Antibody Fv substitutions against an Aquitalea chemoreceptor zinc-binding protein

The target is a chemoreceptor zinc-binding domain-containing protein from Aquitalea, or possibly one domain of it: MNLEDALLLHFEMKLELRMAMLEGRKLDCAQIADACSCELGRWLQEEGRTNCAQYAAYLQLVENHRQFHLEAARVAELINQGQFDAASEALAVGPSRYSQLSSAVGSGIAELRKRLFQQFSH

The starting Fv, with its heavy and light chains each numbered sequentially: VH: EVQLVESGGGLVQPGGSLRLSCAASGFTVKNGWMNWVRQAPGKGLEWVGEIRSFFAGSTTHYAESVKGRFTISRDDSKNSLYLQMNSLKTEDTAVYYCARMLWGMDSEFGGFGPFDPWGQGTTVTVSS VL: DIVMTQTPLSLSVTPGQPASISCKSSQSLLFRDGGEILNWVLQKPGQSPQRLIYEASNRASGVPDRFSGSGSGTDFTLKISRVEAEDVGVYYCMQDLKGYTFGQGTKLEIK

Backbone model:
Amino acid sequence: MNLEDALLLHFEMKLELRMAMLEGRKLDCAQIADACSCELGRWLQEEGRTNCAQYAAYLQLVENHRQFHLEAARVAELINQGQFDAASEALAVGPSRYSQLSSAVGSGIAELRKRLFQQFSH
Amino acid sequence: EVQLVESGGGLVQPGGSLRLSCAASGFTVKNGWMNWVRQAPGKGLEWVGEIRSFFAGSTTHYAESVKGRFTISRDDSKNSLYLQMNSLKTEDTAVYYCARMLWGMDSEFGGFGPFDPWGQGTTVTVSS
Amino acid sequence: DIVMTQTPLSLSVTPGQPASISCKSSQSLLFRDGGEILNWVLQKPGQSPQRLIYEASNRASGVPDRFSGSGSGTDFTLKISRVEAEDVGVYYCMQDLKGYTFGQGTKLEIK
């Protein structure tokens, strides 16, 4: 998995949550909560650990990614319960916890991508 | 670099069939929301259909004008998207684009928009 | 379906002058979380379409700051503060709140 795909998948989570509300679909909250089973999560435990464990940005990304999946699952539970106003508030653009965690994960992925490019360019 | 390249266009008679291909590079196609958009000669853009990412269940959705006649599929081993077009009509004559669509969220970290990237298009002509 | 209506359908502008394109939707494009689910796309002559604006007002990466989007609900505007020769083409608004529909397009030409 390359980190371009990781960025793509990361930002698609909000799209998935919004579309579930619009379409009246149920979400698999246990699957969303499991950061280790997603492609980024597996990469972080394998190649990411091997190549990036020396970087503070890696350690921060691992924790922010875990927290992001827990927050996404909390929003998904609200959606499954039909609590769309609460889910929408939790997803609100700006200073919501979801948006702050999403931003932190996106920054971490971009930073690791930069460091890996520099590492292999020497 | 992220790229999409369409192929398989051509001349076909009404009622005929044609299969378009879209080869992706720079990203894994099953991780994107992939779309077909067409443009008839001298006309505007018209959405044809989508296949959602594997994460989103790989569901397909179509415009009413093509529902039941067109089928979108994905071959992960070839990193490719397909449009199977059956029962073609003269009004299906168009340039067909594949495009990766995504709701933009944060320009600083993703810069995603609904049409990035687009392919260069492949021309389908349905004529007697 | 949500119908998207653009005005004008054609626009001829002297270089260096501003341009403004209106897009109206038949239904509100406001999502519950405050997002406006409207996009702007440019198709330059002989080229594939390219993204300009997403969620009403956010410029896509690489888009010059002379482009700006605004509006909410059912009324949206794309503005070009100073039109340049490279800006010629057809501009489309598009909604992706319920399905996907494009406006008719606005052809921008240089006088």

All structures and outcomes here are computed predictions about the interface, not measurements.

Q: Heavy Arg52 forms a salt bridge with target Glu23, close to the like-charged target Arg25. What does changing heavy arginine 52 to histidine do?

A: It is predicted to destabilize the complex, so arginine stays. The mutant cannot be placed reliably, but a shorter, mostly neutral histidine would probably lose the salt bridge.

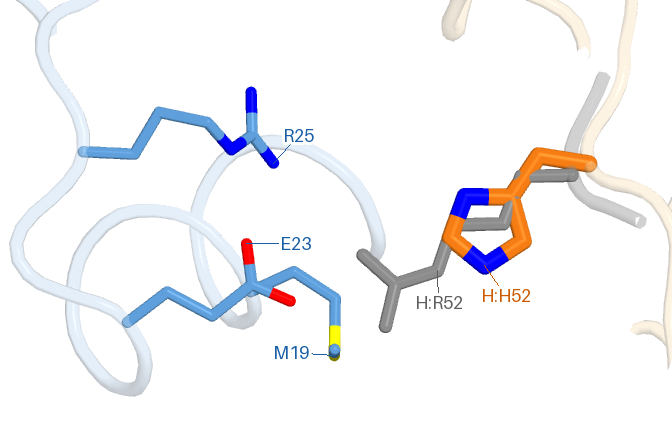
Heavy arginine 52 (gray) to histidine (orange), with target Met19, Glu23 and Arg25 (blue). Each close-up shows one of several predicted models, with close polar atoms joined by dashes; some don't hold up in repeat predictions, and the text doesn't count them.

Q: Heavy Thr28 hydrogen-bonds to target Asp5, and heavy Trp103 rests against target Leu15, Arg18 and Met19. What about heavy threonine 28 to tryptophan with heavy tryptophan 103 to aspartate?

A: The pair is predicted to destabilize the complex greatly and is dropped. Its binding geometry is uncertain. Lost hydrogen bonding, a charge on a hydrophobic patch, or both could be responsible.

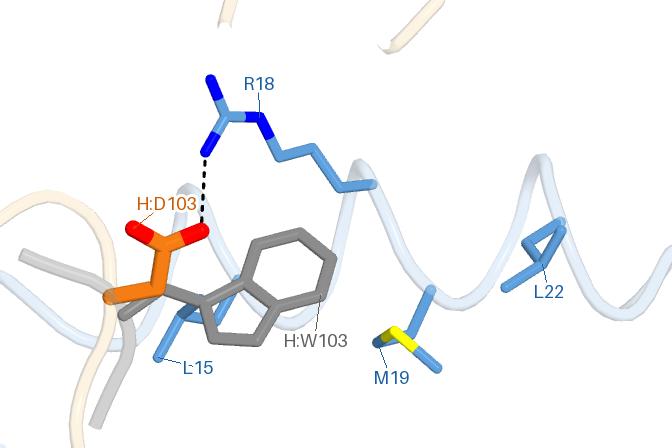
Heavy tryptophan 103 to aspartate, with target Leu15, Arg18, Met19 and Leu22.

Q: Heavy Leu102 touches target Leu8, and heavy Met105 touches target Phe11 and Lys14. What follows from heavy leucine 102 to valine plus heavy methionine 105 to alanine?

A: Predicted stability is about the same, and neither substitution is kept. Both smaller side chains lose steady contact with the target, suggesting those contacts contribute little in this design.

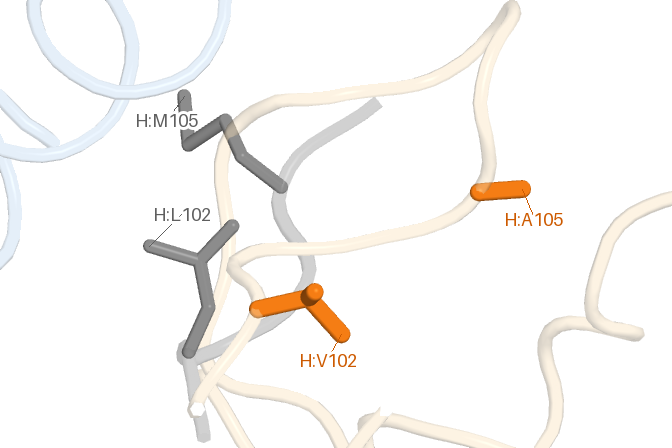
Heavy methionine 105 to alanine and leucine 102 to valine, with the old binder overlaid on the new pose.

Q: Heavy Ala56 grazes target Glu16, as light Leu97 does target Leu22. How does heavy alanine 56 to glycine fare with light leucine 97 to arginine?

A: This mutant is predicted to destabilize the complex and is set aside. No dependable pose emerges. Glycine may loosen its loop, or arginine may suit the nonpolar target leucine poorly.

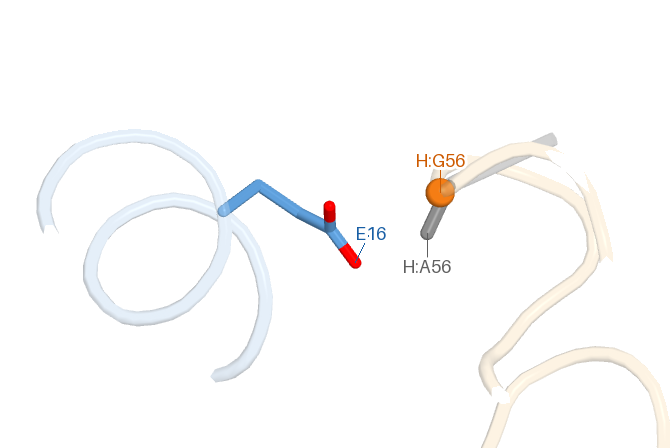
Heavy alanine 56 to glycine, with target Glu16.

Q: Heavy Ser53 lies just within reach of target Glu12 and Glu16. What happens on changing heavy serine 53 to glutamate?

A: A large destabilization is predicted, so the starting Fv remains the best design so far. The new contacts are uncertain, but repulsion from the two target glutamates is a likely cause.

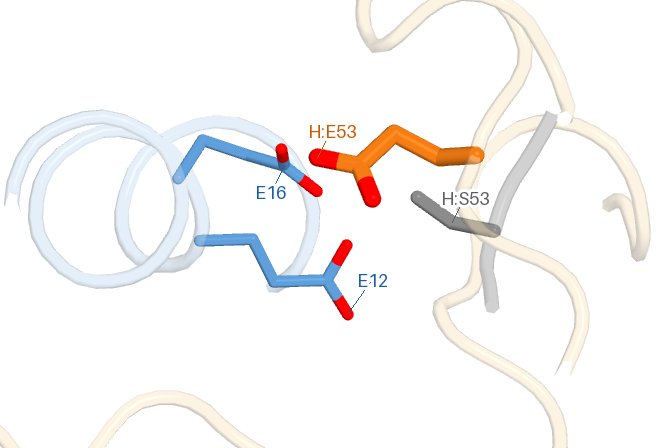
Heavy serine 53 to glutamate, with target Glu12 and Glu16.

Q: Light Ile37 only brushes target Arg18. What is the effect of light isoleucine 37 to phenylalanine?

A: It is predicted to stabilize the complex, giving a new best design so far. Light Phe37 lies against target Arg18, probably because a flat ring offers arginine more surface than a branched side chain does.

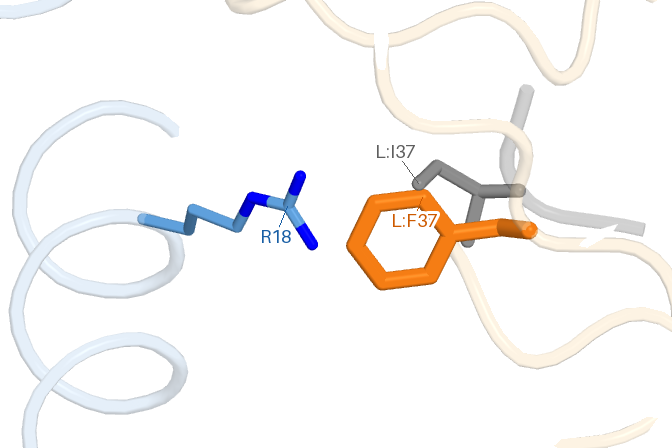
Light isoleucine 37 to phenylalanine, with target Arg18.

Q: Light Asp33 makes a salt bridge with target Arg18 and touches target Ser88 and Leu91. What about light aspartate 33 to glycine?

A: The substitution is predicted to destabilize the complex and is not kept. Glycine makes a backbone hydrogen bond to target Asp85, and light Glu55 pairs with target Lys14. These gains apparently cannot offset the lost salt bridge and other contacts, including the hydrogen bond from heavy Asn31 to target Glu39.

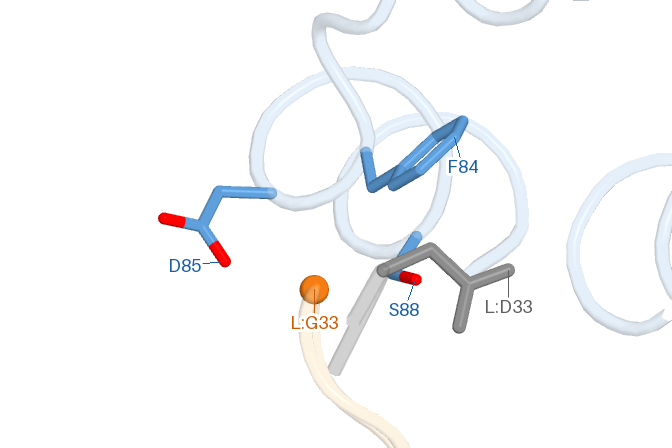
Light aspartate 33 to glycine, with target Phe84, Asp85 and Ser88 and the old binder overlaid on the new pose.

Q: Light Gly34 has no lasting contact with the target. What does light glycine 34 to tyrosine do?

A: It is predicted to destabilize the complex severely, so glycine stays. Without a trustworthy pose the cause is unclear, though the loop may need glycine's flexibility or lack room for a ring.

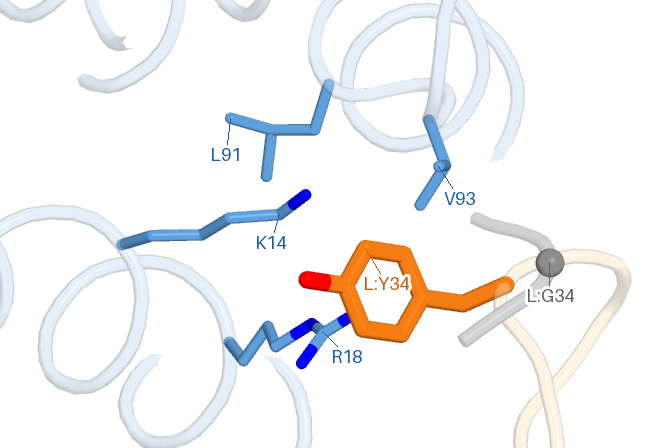
Light glycine 34 to tyrosine, overlaid on the earlier pose, with target Lys14, Arg18, Leu91 and Val93.

Q: Heavy Trp33 hydrogen-bonds to target Glu12 and touches target Leu15, while light Asp33 pairs with target Arg18. What comes of heavy tryptophan 33 to isoleucine with light aspartate 33 to glutamate?

A: Strong destabilization is predicted, and both are dropped. The mutant's placement is unresolved. Isoleucine cannot supply tryptophan's hydrogen bond, and the longer glutamate may misalign the salt bridge, but their effects cannot be separated.

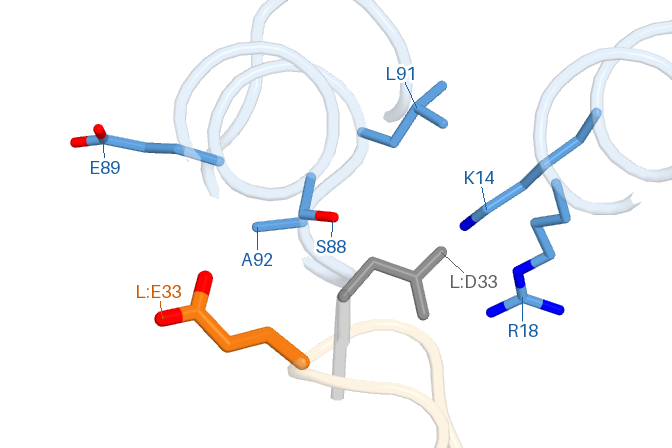
Light aspartate 33 to glutamate, overlaid on the earlier pose, with target residues including Lys14, Arg18, Ser88 and Leu91.

Q: Heavy Asn31 touches target Leu9 and hydrogen-bonds to target Glu39, and heavy Trp103 meets target Leu15. What about heavy asparagine 31 to tyrosine with heavy tryptophan 103 to isoleucine?

A: Predicted stability is essentially unchanged, and the mutant is not adopted. Tyrosine keeps asparagine's contacts and reaches target Asp5, while isoleucine still meets target Leu15. Heavy Phe55 gains target Leu9 but loses target Glu16, and heavy Trp33 loses packing against target Glu12. Gains and losses may cancel.

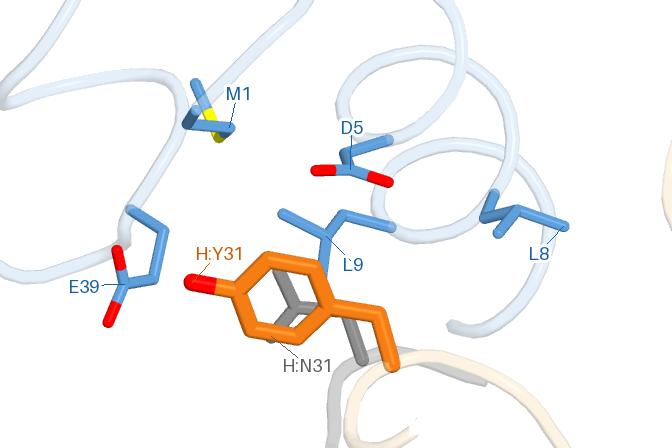
Heavy asparagine 31 to tyrosine, with target Met1, Asp5, Leu8, Leu9 and Glu39.

Q: Light Phe31 nestles against target Arg18, Met21 and Leu22. How does light phenylalanine 31 to tyrosine fare?

A: It is predicted to destabilize the complex, so phenylalanine stays. Tyrosine retains target Met21 and Leu22 but loses target Arg18, perhaps because accommodating the hydroxyl shifts the ring.

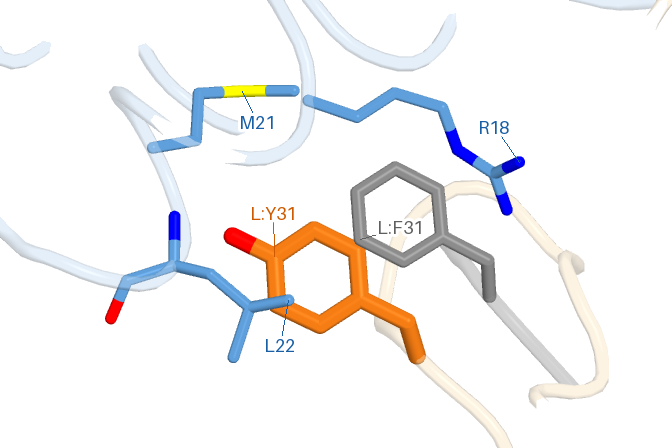
Light phenylalanine 31 to tyrosine, with target Arg18, Met21 and Leu22.

Q: Heavy Asn31 contacts target Leu9 and Glu39, while heavy Phe54 has no consistent target partner. What follows from heavy asparagine 31 to tyrosine with heavy phenylalanine 54 to lysine?

A: The pair is predicted to stabilize the complex greatly and is carried forward. Tyrosine lies across target Asp5, Leu8, Leu9 and Glu39, keeping the hydrogen bond to the last. Lysine makes no steady contact, though its charge may complement this acidic region. Neither substitution is tested alone, so neither can take the credit.

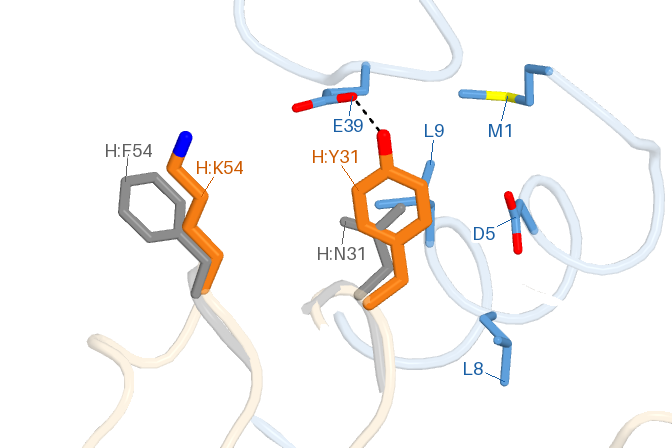
Heavy asparagine 31 to tyrosine and phenylalanine 54 to lysine, with target Met1, Asp5, Leu8, Leu9 and Glu39.

Q: Light Leu97 now sits against target Leu22. What does light leucine 97 to methionine do?

A: It is predicted to stabilize the complex and joins the best design so far. Methionine touches the same residue, while light Phe37 loses target Arg18, so the contacts do not explain the gain. A flexible, unbranched chain may simply fit better.

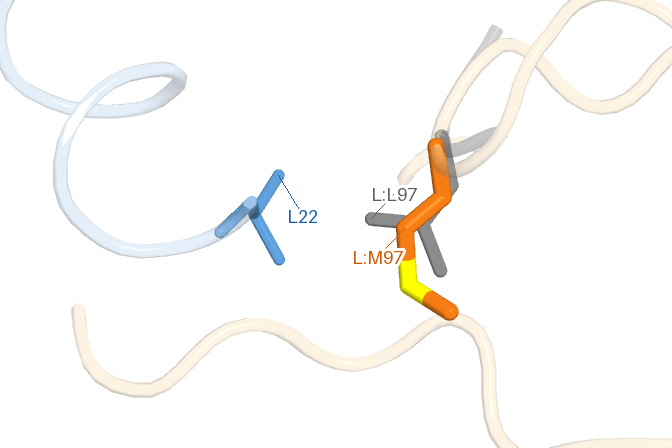
Light leucine 97 to methionine, with target Leu22.

Q: Heavy Gly104 skims target Phe11, and heavy Pro114 has no regular target contact. What about heavy glycine 104 to serine with heavy proline 114 to glycine?

A: Stabilization is predicted, and both are kept. Their own contacts hardly change. Elsewhere, heavy Lys30 gains a salt bridge with target Glu39, heavy Tyr31 reaches target Met1, and heavy Phe55 reaches target Leu9, while heavy Val2 and Phe27 lose contacts. The benefit may be indirect, through a reshaped heavy CDR3 loop.

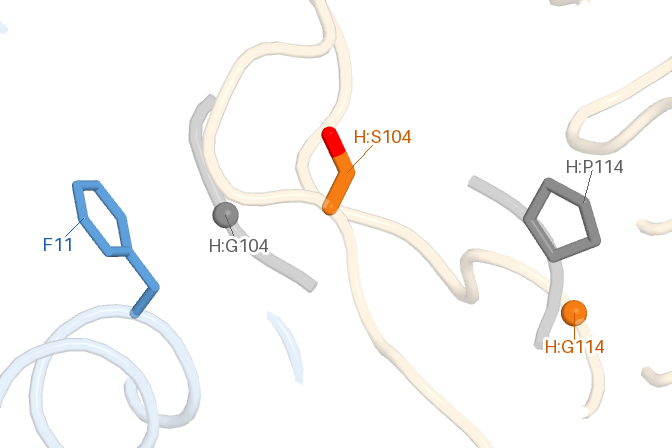
Heavy glycine 104 to serine and proline 114 to glycine, with target Phe11.

Q: Heavy Tyr31 contacts target Met1, Asp5 and Glu39, and heavy Met105 covers target Leu7, Leu8 and Phe11. What happens with heavy tyrosine 31 to asparagine plus heavy methionine 105 to proline?

A: The mutant is predicted to destabilize the complex and is dropped. Asparagine touches only target Leu9, and proline only target Phe11. Reduced packing at either site, or the lost hydrogen bond to target Glu39, could explain it.

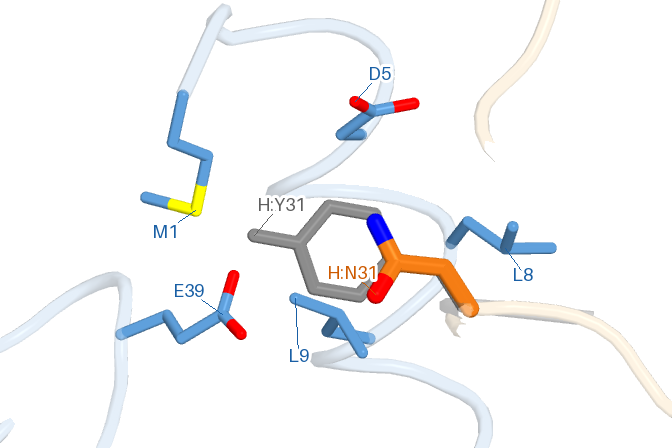
Heavy tyrosine 31 to asparagine, with target Met1, Asp5, Leu8, Leu9 and Glu39.

The best design overall carries heavy Tyr31, Lys54, Ser104 and Gly114 with light Phe37 and Met97, and is predicted to form a far more stable complex than the starting Fv: VH: EVQLVESGGGLVQPGGSLRLSCAASGFTVKYGWMNWVRQAPGKGLEWVGEIRSKFAGSTTHYAESVKGRFTISRDDSKNSLYLQMNSLKTEDTAVYYCARMLWSMDSEFGGFGGFDPWGQGTTVTVSS VL: DIVMTQTPLSLSVTPGQPASISCKSSQSLLFRDGGEFLNWVLQKPGQSPQRLIYEASNRASGVPDRFSGSGSGTDFTLKISRVEAEDVGVYYCMQDMKGYTFGQGTKLEIK

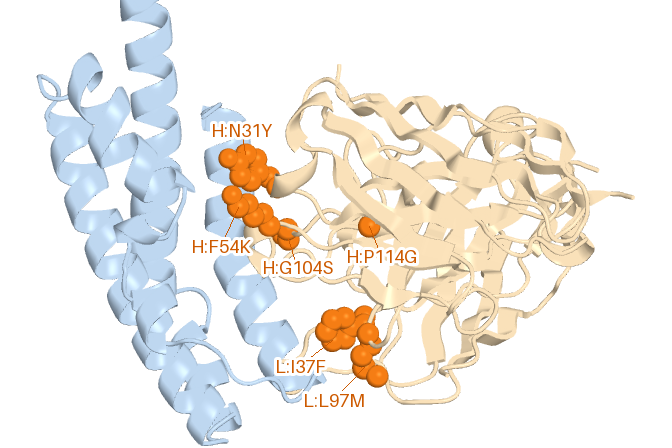
The final complex, with the target pale blue, the binder pale orange and the substituted side chains as orange spheres.

The predictions favor positive charges and hydrogen-bond donors facing the target's acidic residues. In the final model, heavy Arg52 pairs with target Glu23, and heavy Lys30, Tyr31 and Lys54 all engage target Glu39. Heavy Thr28 hydrogen-bonds to target Asp5, and heavy Trp33 and Ser53 to target Glu12. Light Arg32 pairs with target Asp85, while the basic target Arg18 takes an acidic partner, light Asp33.

They also favor large nonpolar side chains along the target's helical face. Heavy Phe55, Trp103, Met105 and Phe112 cover the stretch from target Leu7 to Met19, while light Phe31, Phe37 and Met97 surround target Leu22.

The predictions argue against histidine at heavy 52, glutamate at heavy 53, glycine at light 33, and tyrosine at light 31 or 34. Aspartate at heavy 103, isoleucine at heavy 33 and arginine at light 97 also look risky, although each appears only alongside another substitution.